User: The target is a T9SS type A sorting domain-containing protein from Empedobacter.

Target sequence: MCTFLITLPDSDLGVSEISKVDFEVYPNPTTDIINIKTKGKLSSSTLYNLNGEVVLKSTDSKINVKNLFKGIYVLRTLIDGKESTKKIIKN

Starting nanobody, numbered sequentially along the chain: EVQLVESGGGLVQAGGSLRLSCAASGSIFGDYDMGWYRQAPGKQRVVVASIYDSGSTHYSNSVKGRFTISRDNAKNTVYLQMNSLKPEDTAVYYCWLLDAQINLYWGQGTQVTVSS

In silico complex, binder last:
């Protein structure tokens, strides 16, 4: 009944604690690139489509999304051991 | 918890029109986006159209120019006006809603069948 994406952000990797970490993503909407700006250490980022499929994984703060179809994606980051999510609009 | 109920599906001849509706009820966190995916027999579910909380819209190339998405925020309802329907548009159409906490909800789907 619940959506696939609700499960992924909170439970997938068994992180020790979920808390909010300040980070920015830009531009959003984007056409080519997502930049992740944070004071913490970015360990990973994963981009999901609304079907819950992984479309990109990266450890870089600069992510090339030029070849993704237009639409909404969910970005899941691991920064200083903490998971966070942001909506990404790809134009 | 949000519930989405689609309506307006049915059987229509090629070239015809249908209007789908999707009403959201329950506790919606903050601003939200809504849209439509569809799933043809034997294929994966794919994007049709999106309407963001800003009012901006997006359409897949296969429906652009024929389908129009709109929303009535007072009713928490999204609409899909489907014109110039083709047999290739035959699918189950699913409504979705993404809230400000990135909770994603799906409707049960409504069947659209376009006969040649």
């Amino acid at each position: 009944m619940c959506t696939f994406l609700i499960t992924l952000p909170d439970s997938d990797l068994g992180v020790s604690e979920i808390s909010k970490v300040d980070f920015e993503v830009y531009p959003n909407p984007t056409t080519d690139i997502i930049n992740i700006k944070t004071k913490g250490k970015l360990s990973s980022s994963t981009l999901y489509n609304l079907n819950g499929e992984v479309v990109l994984k990266s450890t870089d703060s600069k992510i090339n999304v030029k070849n993704l179809f237009k639409g909404i994606y969910v970005l899941r980051t691991l920064i200083d051991g903490k998971e966070s999510t942001k909506k990404i609009i790809k134009n | 918890e949000v519930q989405l109920v689609e309506s307006g599906g049915g059987l229509v001849q090629a070239g015809g029109s249908l209007r789908l509706s999707c009403a959201a009820s329950g506790s919606i966190f903050g601003d939200y986006d809504m849209g439509w995916y569809r799933q043809a027999p034997g294929k994966q579910r794919v994007v049709v159209a999106s309407i963001y909380d800003s009012g901006s819209t997006h359409y897949s190339n296969s429906v652009k120019g024929r389908f129009t998405i709109s929303r009535d925020n007072a009713k928490n309802t999204v609409y899909l006006q489907m014109n110039s329907l083709k047999p290739e548009d035959t699918a189950v159409y699913y409504c979705w809603l993404l809230d400000a906490q990135i909770n994603l909800y799906w409707g049960q789907g409504t069947q659209v069948t376009v006969s040649s």

Model: All structures and effects here are computed, not measured, and come from comparing predicted interfaces.

User: The first round is H58D/N103V. The nanobody's H58, in CDR2, rests against target K70, while N103, in CDR3, has no steady contact. What happens?

Model: Predicted affinity decreases, so the starting design remains the parent sequence. D58 only grazes target K70 and G71, and V103 meets target L5. Elsewhere the nanobody gains contacts with target M1, L50 and E53, but its Y52 loses target I89 and its W106 loses target L50. Those hydrophobic losses may outweigh the gains.

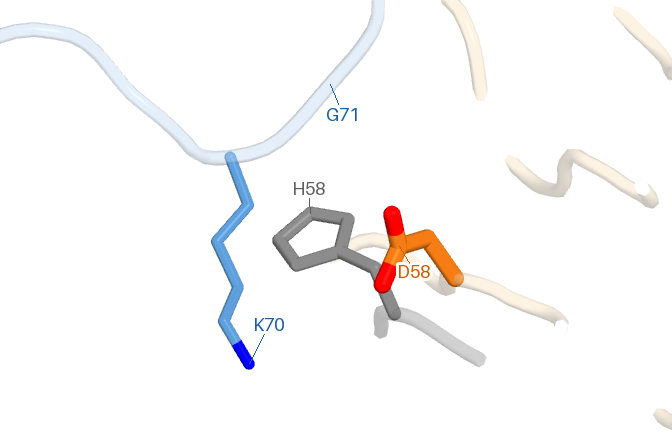
H58D near target K70 and G71, with old side chains gray, new ones orange and target residues blue. The close-ups each come from a single predicted structure, whose polar contacts are dashed; the text counts only contacts that most of the models share.

User: What about W96P/L104E? Both CDR3 residues touch target L50, and W96 also reaches target I72.

Model: Computed binding goes down sharply, and the variant has no reliable placement on the target, so its contacts are unknown. Proline removes a broad aromatic surface and glutamate brings charge to a hydrophobic patch. Either could be responsible.

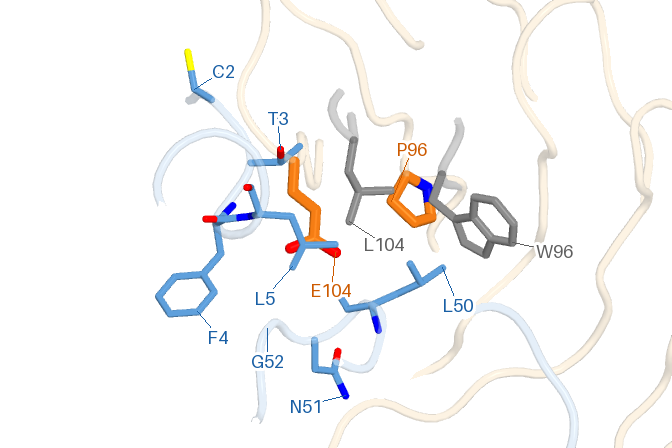
W96P/L104E overlaid on the parent's pose, with target residues including L5, L50 and N51.

User: Next is Y52I/L104Y. In CDR2, Y52 lies against target I72 and I89, while L104 contacts target L50.

Model: This is expected to be a far weaker binder, with no trustworthy pose. Isoleucine may not span both target residues as the ring does, or tyrosine may be too bulky at 104.

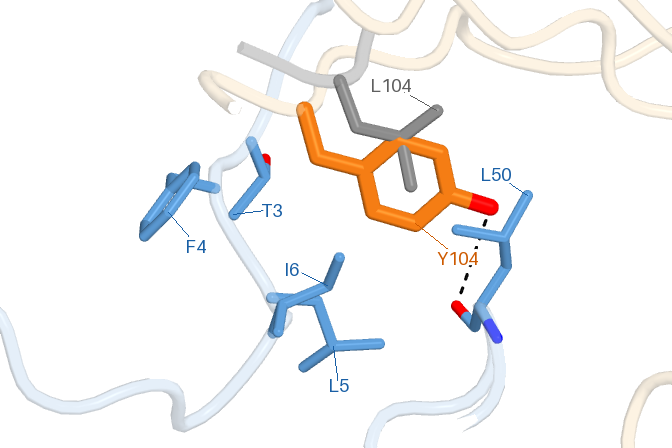
L104Y beside target L5, L50 and nearby residues.

User: How does D33Y/Y105G fare? D33, in CDR1, touches target I72 and forms a salt bridge with target K87. Y105, in CDR3, just brushes target T3.

Model: Predicted affinity decreases steeply, and the binding mode becomes uncertain. Tyrosine cannot form the salt bridge, a plausible cause, although glycine at 105 could also loosen CDR3.

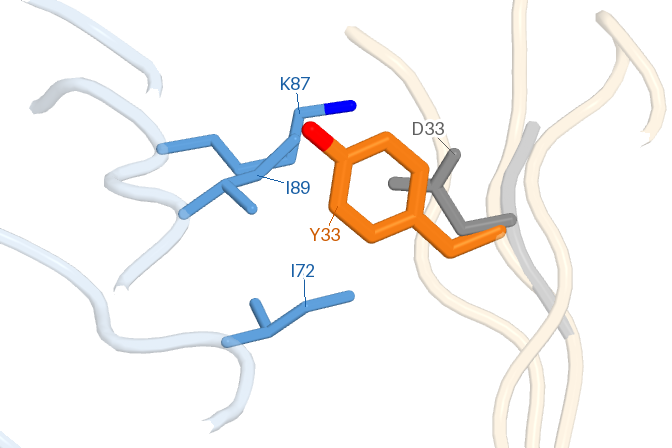
D33Y superimposed on the parent's pose, with target I72, K87 and I89.

User: And N103Y/L104F? N103 has no regular partner, and L104 sits against target L50.

Model: The pair is expected to reduce affinity greatly, and no dependable complex emerges. Phenylalanine keeps position 104 hydrophobic, so shape may matter there too, but the added ring at 103 prevents a firm attribution.

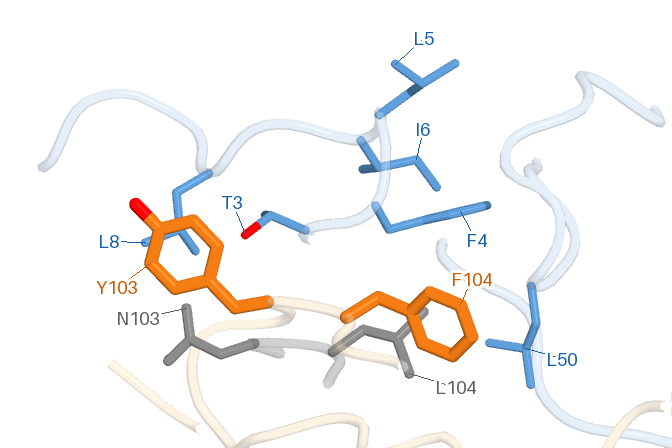
N103Y/L104F with target residues including L5, L8 and L50.

User: L98A/L104V changes two CDR3 leucines, which touch target K87 and L50, respectively. What is the effect?

Model: Computed binding goes down a long way, leaving the pose unresolved. Both side chains shrink, so together they may leave too little nonpolar surface against the target.

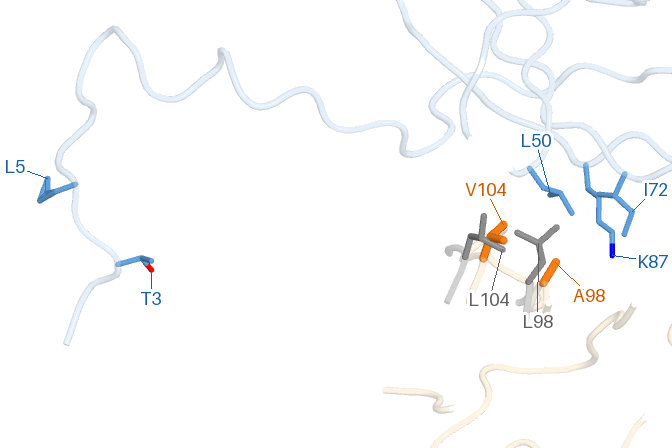
L98A/L104V with target residues including L50, I72 and K87.

User: Now Y52F/H58W, both in CDR2. Y52 contacts target I72 and I89, and H58 contacts target K70.

Model: A much weaker binder is expected, and its position on the target is unclear. Phenylalanine removes only a hydroxyl, which makes the bulky tryptophan a natural suspect, but this round cannot separate them.

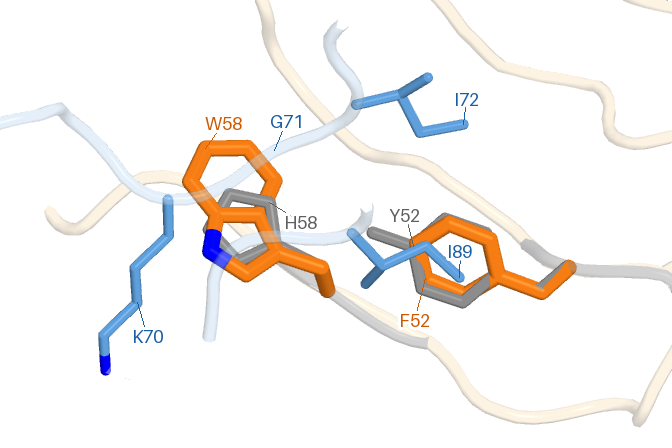
Y52F/H58W laid over the parent's pose, with target K70, G71, I72 and I89.

User: What does D33M/D53Y do? D33 pairs with target K87 and touches target I72, whereas D53, in CDR2, makes no lasting contact.

Model: It is expected to reduce affinity severely, with no credible pose. Both variants that remove D33 fare badly, consistent with a need for its charge opposite target K87, though each carries a second substitution.

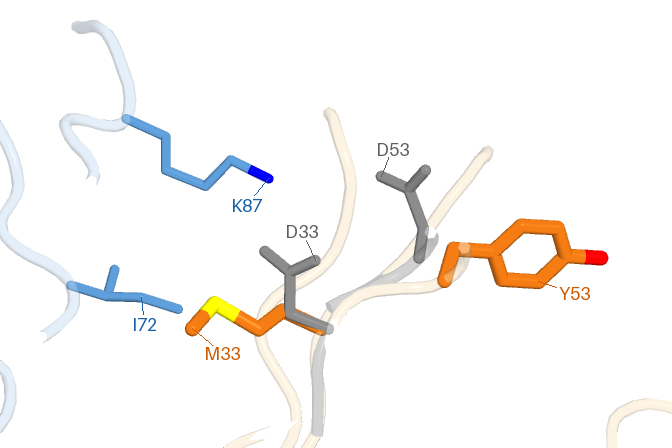
D33M/D53Y overlaid on the parent's pose, with target I72 and K87.

User: Consider H58W/N103W. H58 leans on target K70, and N103 lacks a stable contact.

Model: Predicted affinity decreases markedly, and the nanobody cannot be placed with confidence. W58 is shared with the Y52F/H58W variant, adding to the suspicion that it is too large for this spot. W103 may contribute as well.

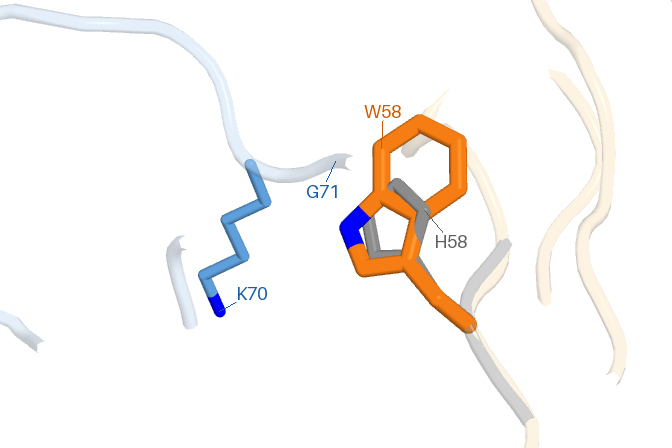
H58W superimposed on the parent's pose, with target K70 and G71.

User: How about W96I/L104Y? W96 spans target L50 and I72, and L104 also meets target L50.

Model: Computed binding goes down heavily, without a settled pose. Both new residues have substantial nonpolar surface, but shrinking one position while enlarging the other may spoil the fit around target L50.

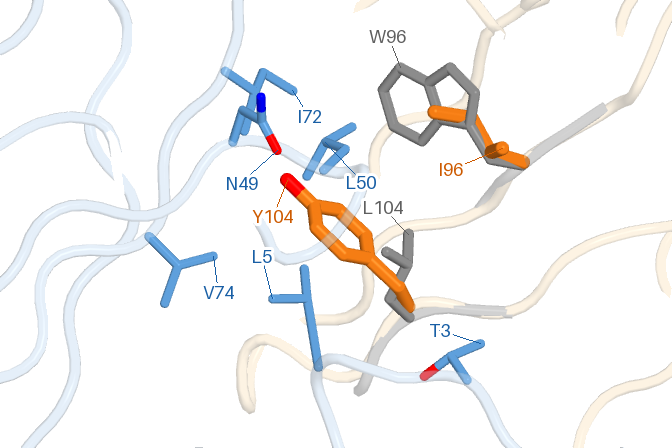
W96I/L104Y laid over the parent's pose, with target residues including L50, I72 and V74.

User: Next comes Y52S/L98I. Y52 covers target I72 and I89, and L98 lies along target K87.

Model: The variant is expected to be a far weaker binder, and its docking is unreliable. Serine gives up the ring that covers two isoleucines, a likely cost. Isoleucine at 98 branches closer to the backbone than leucine and could also fit poorly.

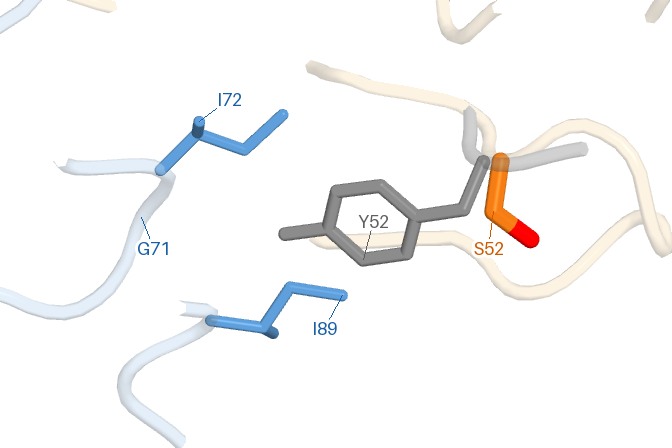
Y52S overlaid on the parent's pose, with target G71, I72 and I89.

User: What happens with L98V/L104V? The original leucines contact target K87 and L50, respectively.

Model: Predicted affinity decreases, and the starting design is still the parent sequence. The pose shifts, with both valines touching target L50 and the nanobody's I102 picking up target K87, which position 98 loses. This variant differs from L98A/L104V only at 98 and is expected to lose less affinity, suggesting that valine supplies useful bulk there that alanine lacks.

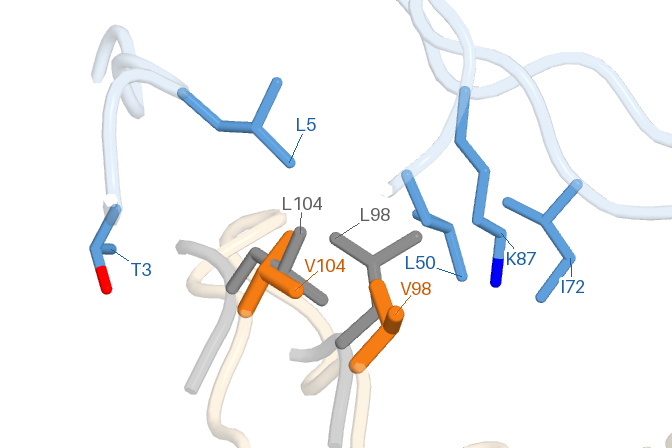
L98V/L104V with target residues including L50, I72 and K87.

User: And I102N/L104M? I102, in CDR3, touches target V74, T85 and K86, while L104 touches target L50.

Model: Computed binding goes down drastically, and no convincing pose remains. A polar amide may be unwelcome beside target V74, or flexible methionine may fit target L50 less well than leucine.

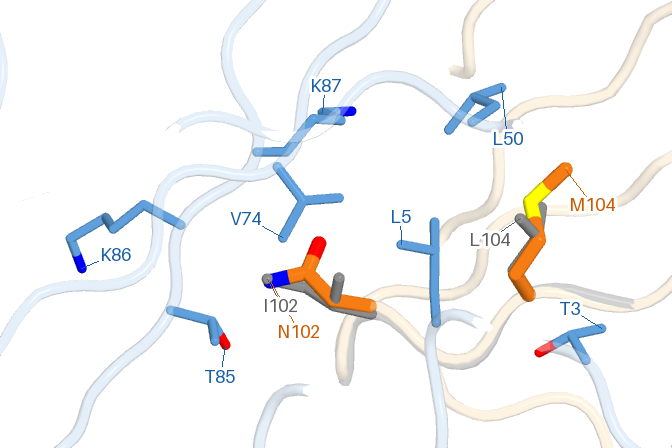
I102N/L104M superimposed on the parent's pose, with target residues including L50, V74, T85 and K86.

User: What about I102A/Y105F? I102 sits against target V74, T85 and K86, and Y105 skims target T3.

Model: Predicted affinity increases, and this variant becomes the parent sequence. A102 keeps target V74 and K86, while F105 has no steady contact. The pose shifts, the nanobody's L98 reaches target V74, and its L98 and D99 both gain backbone hydrogen bonds to target K87. A small nonpolar residue at 102 may let CDR3 settle closer to that strand, although F105 could share the credit.

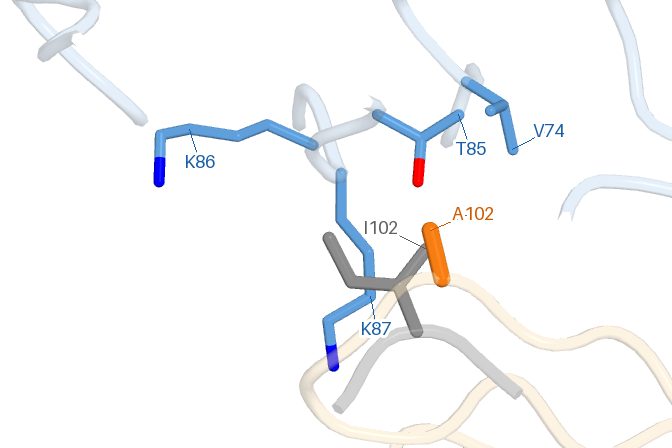
I102A with target V74, T85, K86 and K87.

User: On that parent sequence, what does H58N/Q101E do? H58 touches target K70, and Q101, in CDR3, makes a backbone hydrogen bond to target T85.

Model: The pair is expected to enhance affinity, and both substitutions join the parent sequence. N58 stays against target K70 and adds a hydrogen bond to its backbone, while E101 retains the bond to target T85. Asparagine can donate a hydrogen bond that aspartate cannot, and it is much smaller than tryptophan, which may explain the pattern at 58. The charge of E101 might also help near the target's lysines.

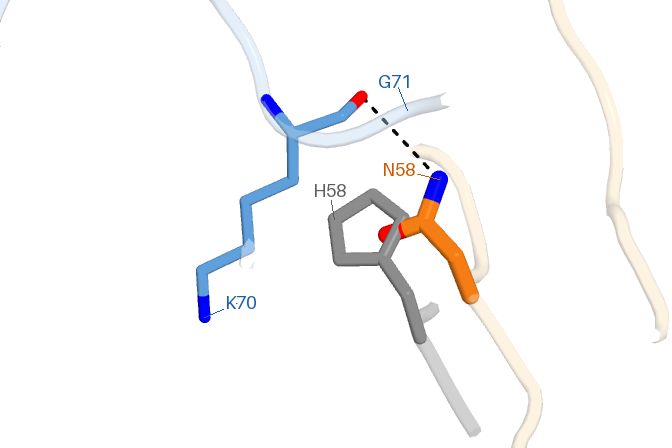
H58N with target K70 and G71.

User: Now Y52L/L98W. Y52 contacts target I72 and I89 in the starting design. L98 currently touches target L50, I72, V74 and K87, with a backbone hydrogen bond to K87.

Model: Computed binding goes down sharply and the pose is in doubt, so the parent sequence is unchanged. L98 is closely surrounded, probably leaving little room for tryptophan. Losing the ring at 52 may add to the cost.

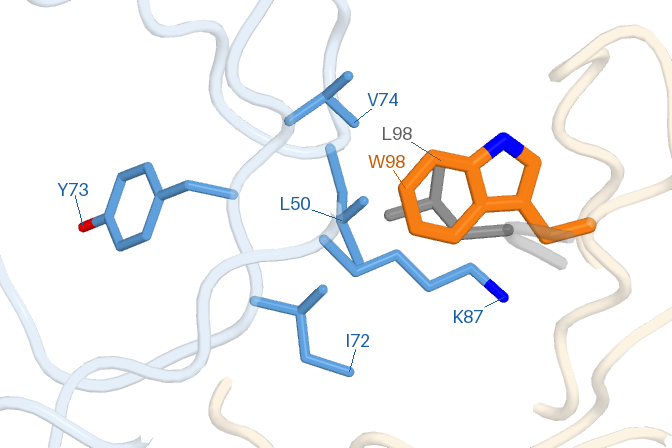
L98W with target L50, I72, Y73, V74 and K87.

User: How does S50D/S56D fare? Neither of these CDR2 serines contacts the target consistently.

Model: This is expected to be a stronger binder, and it becomes the parent sequence. The pose shifts, but D50 only brushes target G71 and I72, and D56 has no steady partner. The contacts do not explain the gain, though longer-range attraction to target K70 and K87 is possible.

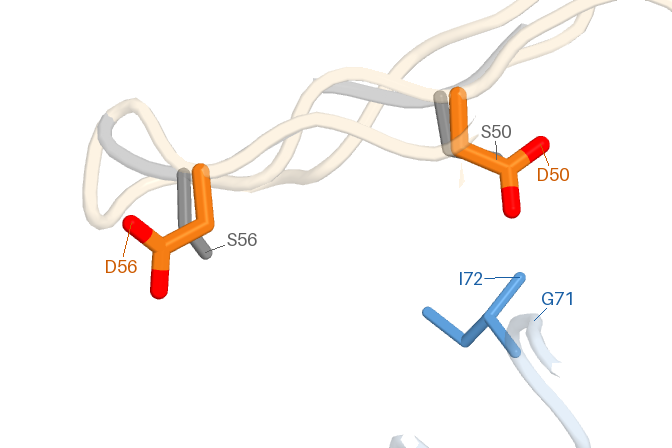
S50D/S56D with target G71 and I72.

User: Which design comes out best overall, and what does this target want from a binder?

Model: The best carries S50D/S56D/H58N/Q101E/I102A/Y105F. Its predicted affinity is far above that of the starting design, and its interface is modelled with confidence.

Final sequence: EVQLVESGGGLVQAGGSLRLSCAASGSIFGDYDMGWYRQAPGKQRVVVADIYDSGDTNYSNSVKGRFTISRDNAKNTVYLQMNSLKPEDTAVYYCWLLDAEANLFWGQGTQVTVSS

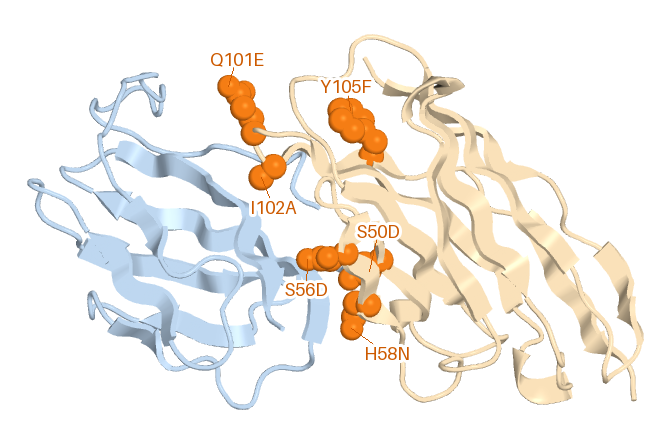
The final complex, with the target pale blue, the nanobody pale orange and side chains that differ from the start as orange spheres.

The predictions favor a closely fitted hydrophobic center. Target L50 is covered by the nanobody's Y37, W96, L104 and W106, and target I72 mainly by its Y52, W96 and L98. Nanobody Y52 also reaches target I89, while L98 and A102 meet target V74. Aromatic side chains at 52 and 96, leucines at 98 and 104, and a small nonpolar residue at 102 appear to suit this surface.

Around that center, the predictions favor specific polar partners. The nanobody's D33 forms a salt bridge with target K87, and its compact N58 amide bonds to the backbone of target K70. Its L98 and D99 make backbone hydrogen bonds to target K87, as E101 does to target T85. In the framework, Q44 and R45 hydrogen bond to target E53 and N51, respectively. Extra acidic residues at nanobody positions 50, 56 and 101 accompany predicted gains, without clear new side-chain bonds.

The predictions argue against removing the nanobody's D33 charge, replacing its Y52, W96, L98 or L104, or putting large rings at 58 or 103. Since every substitution comes paired with another, these preferences for individual positions remain inferences.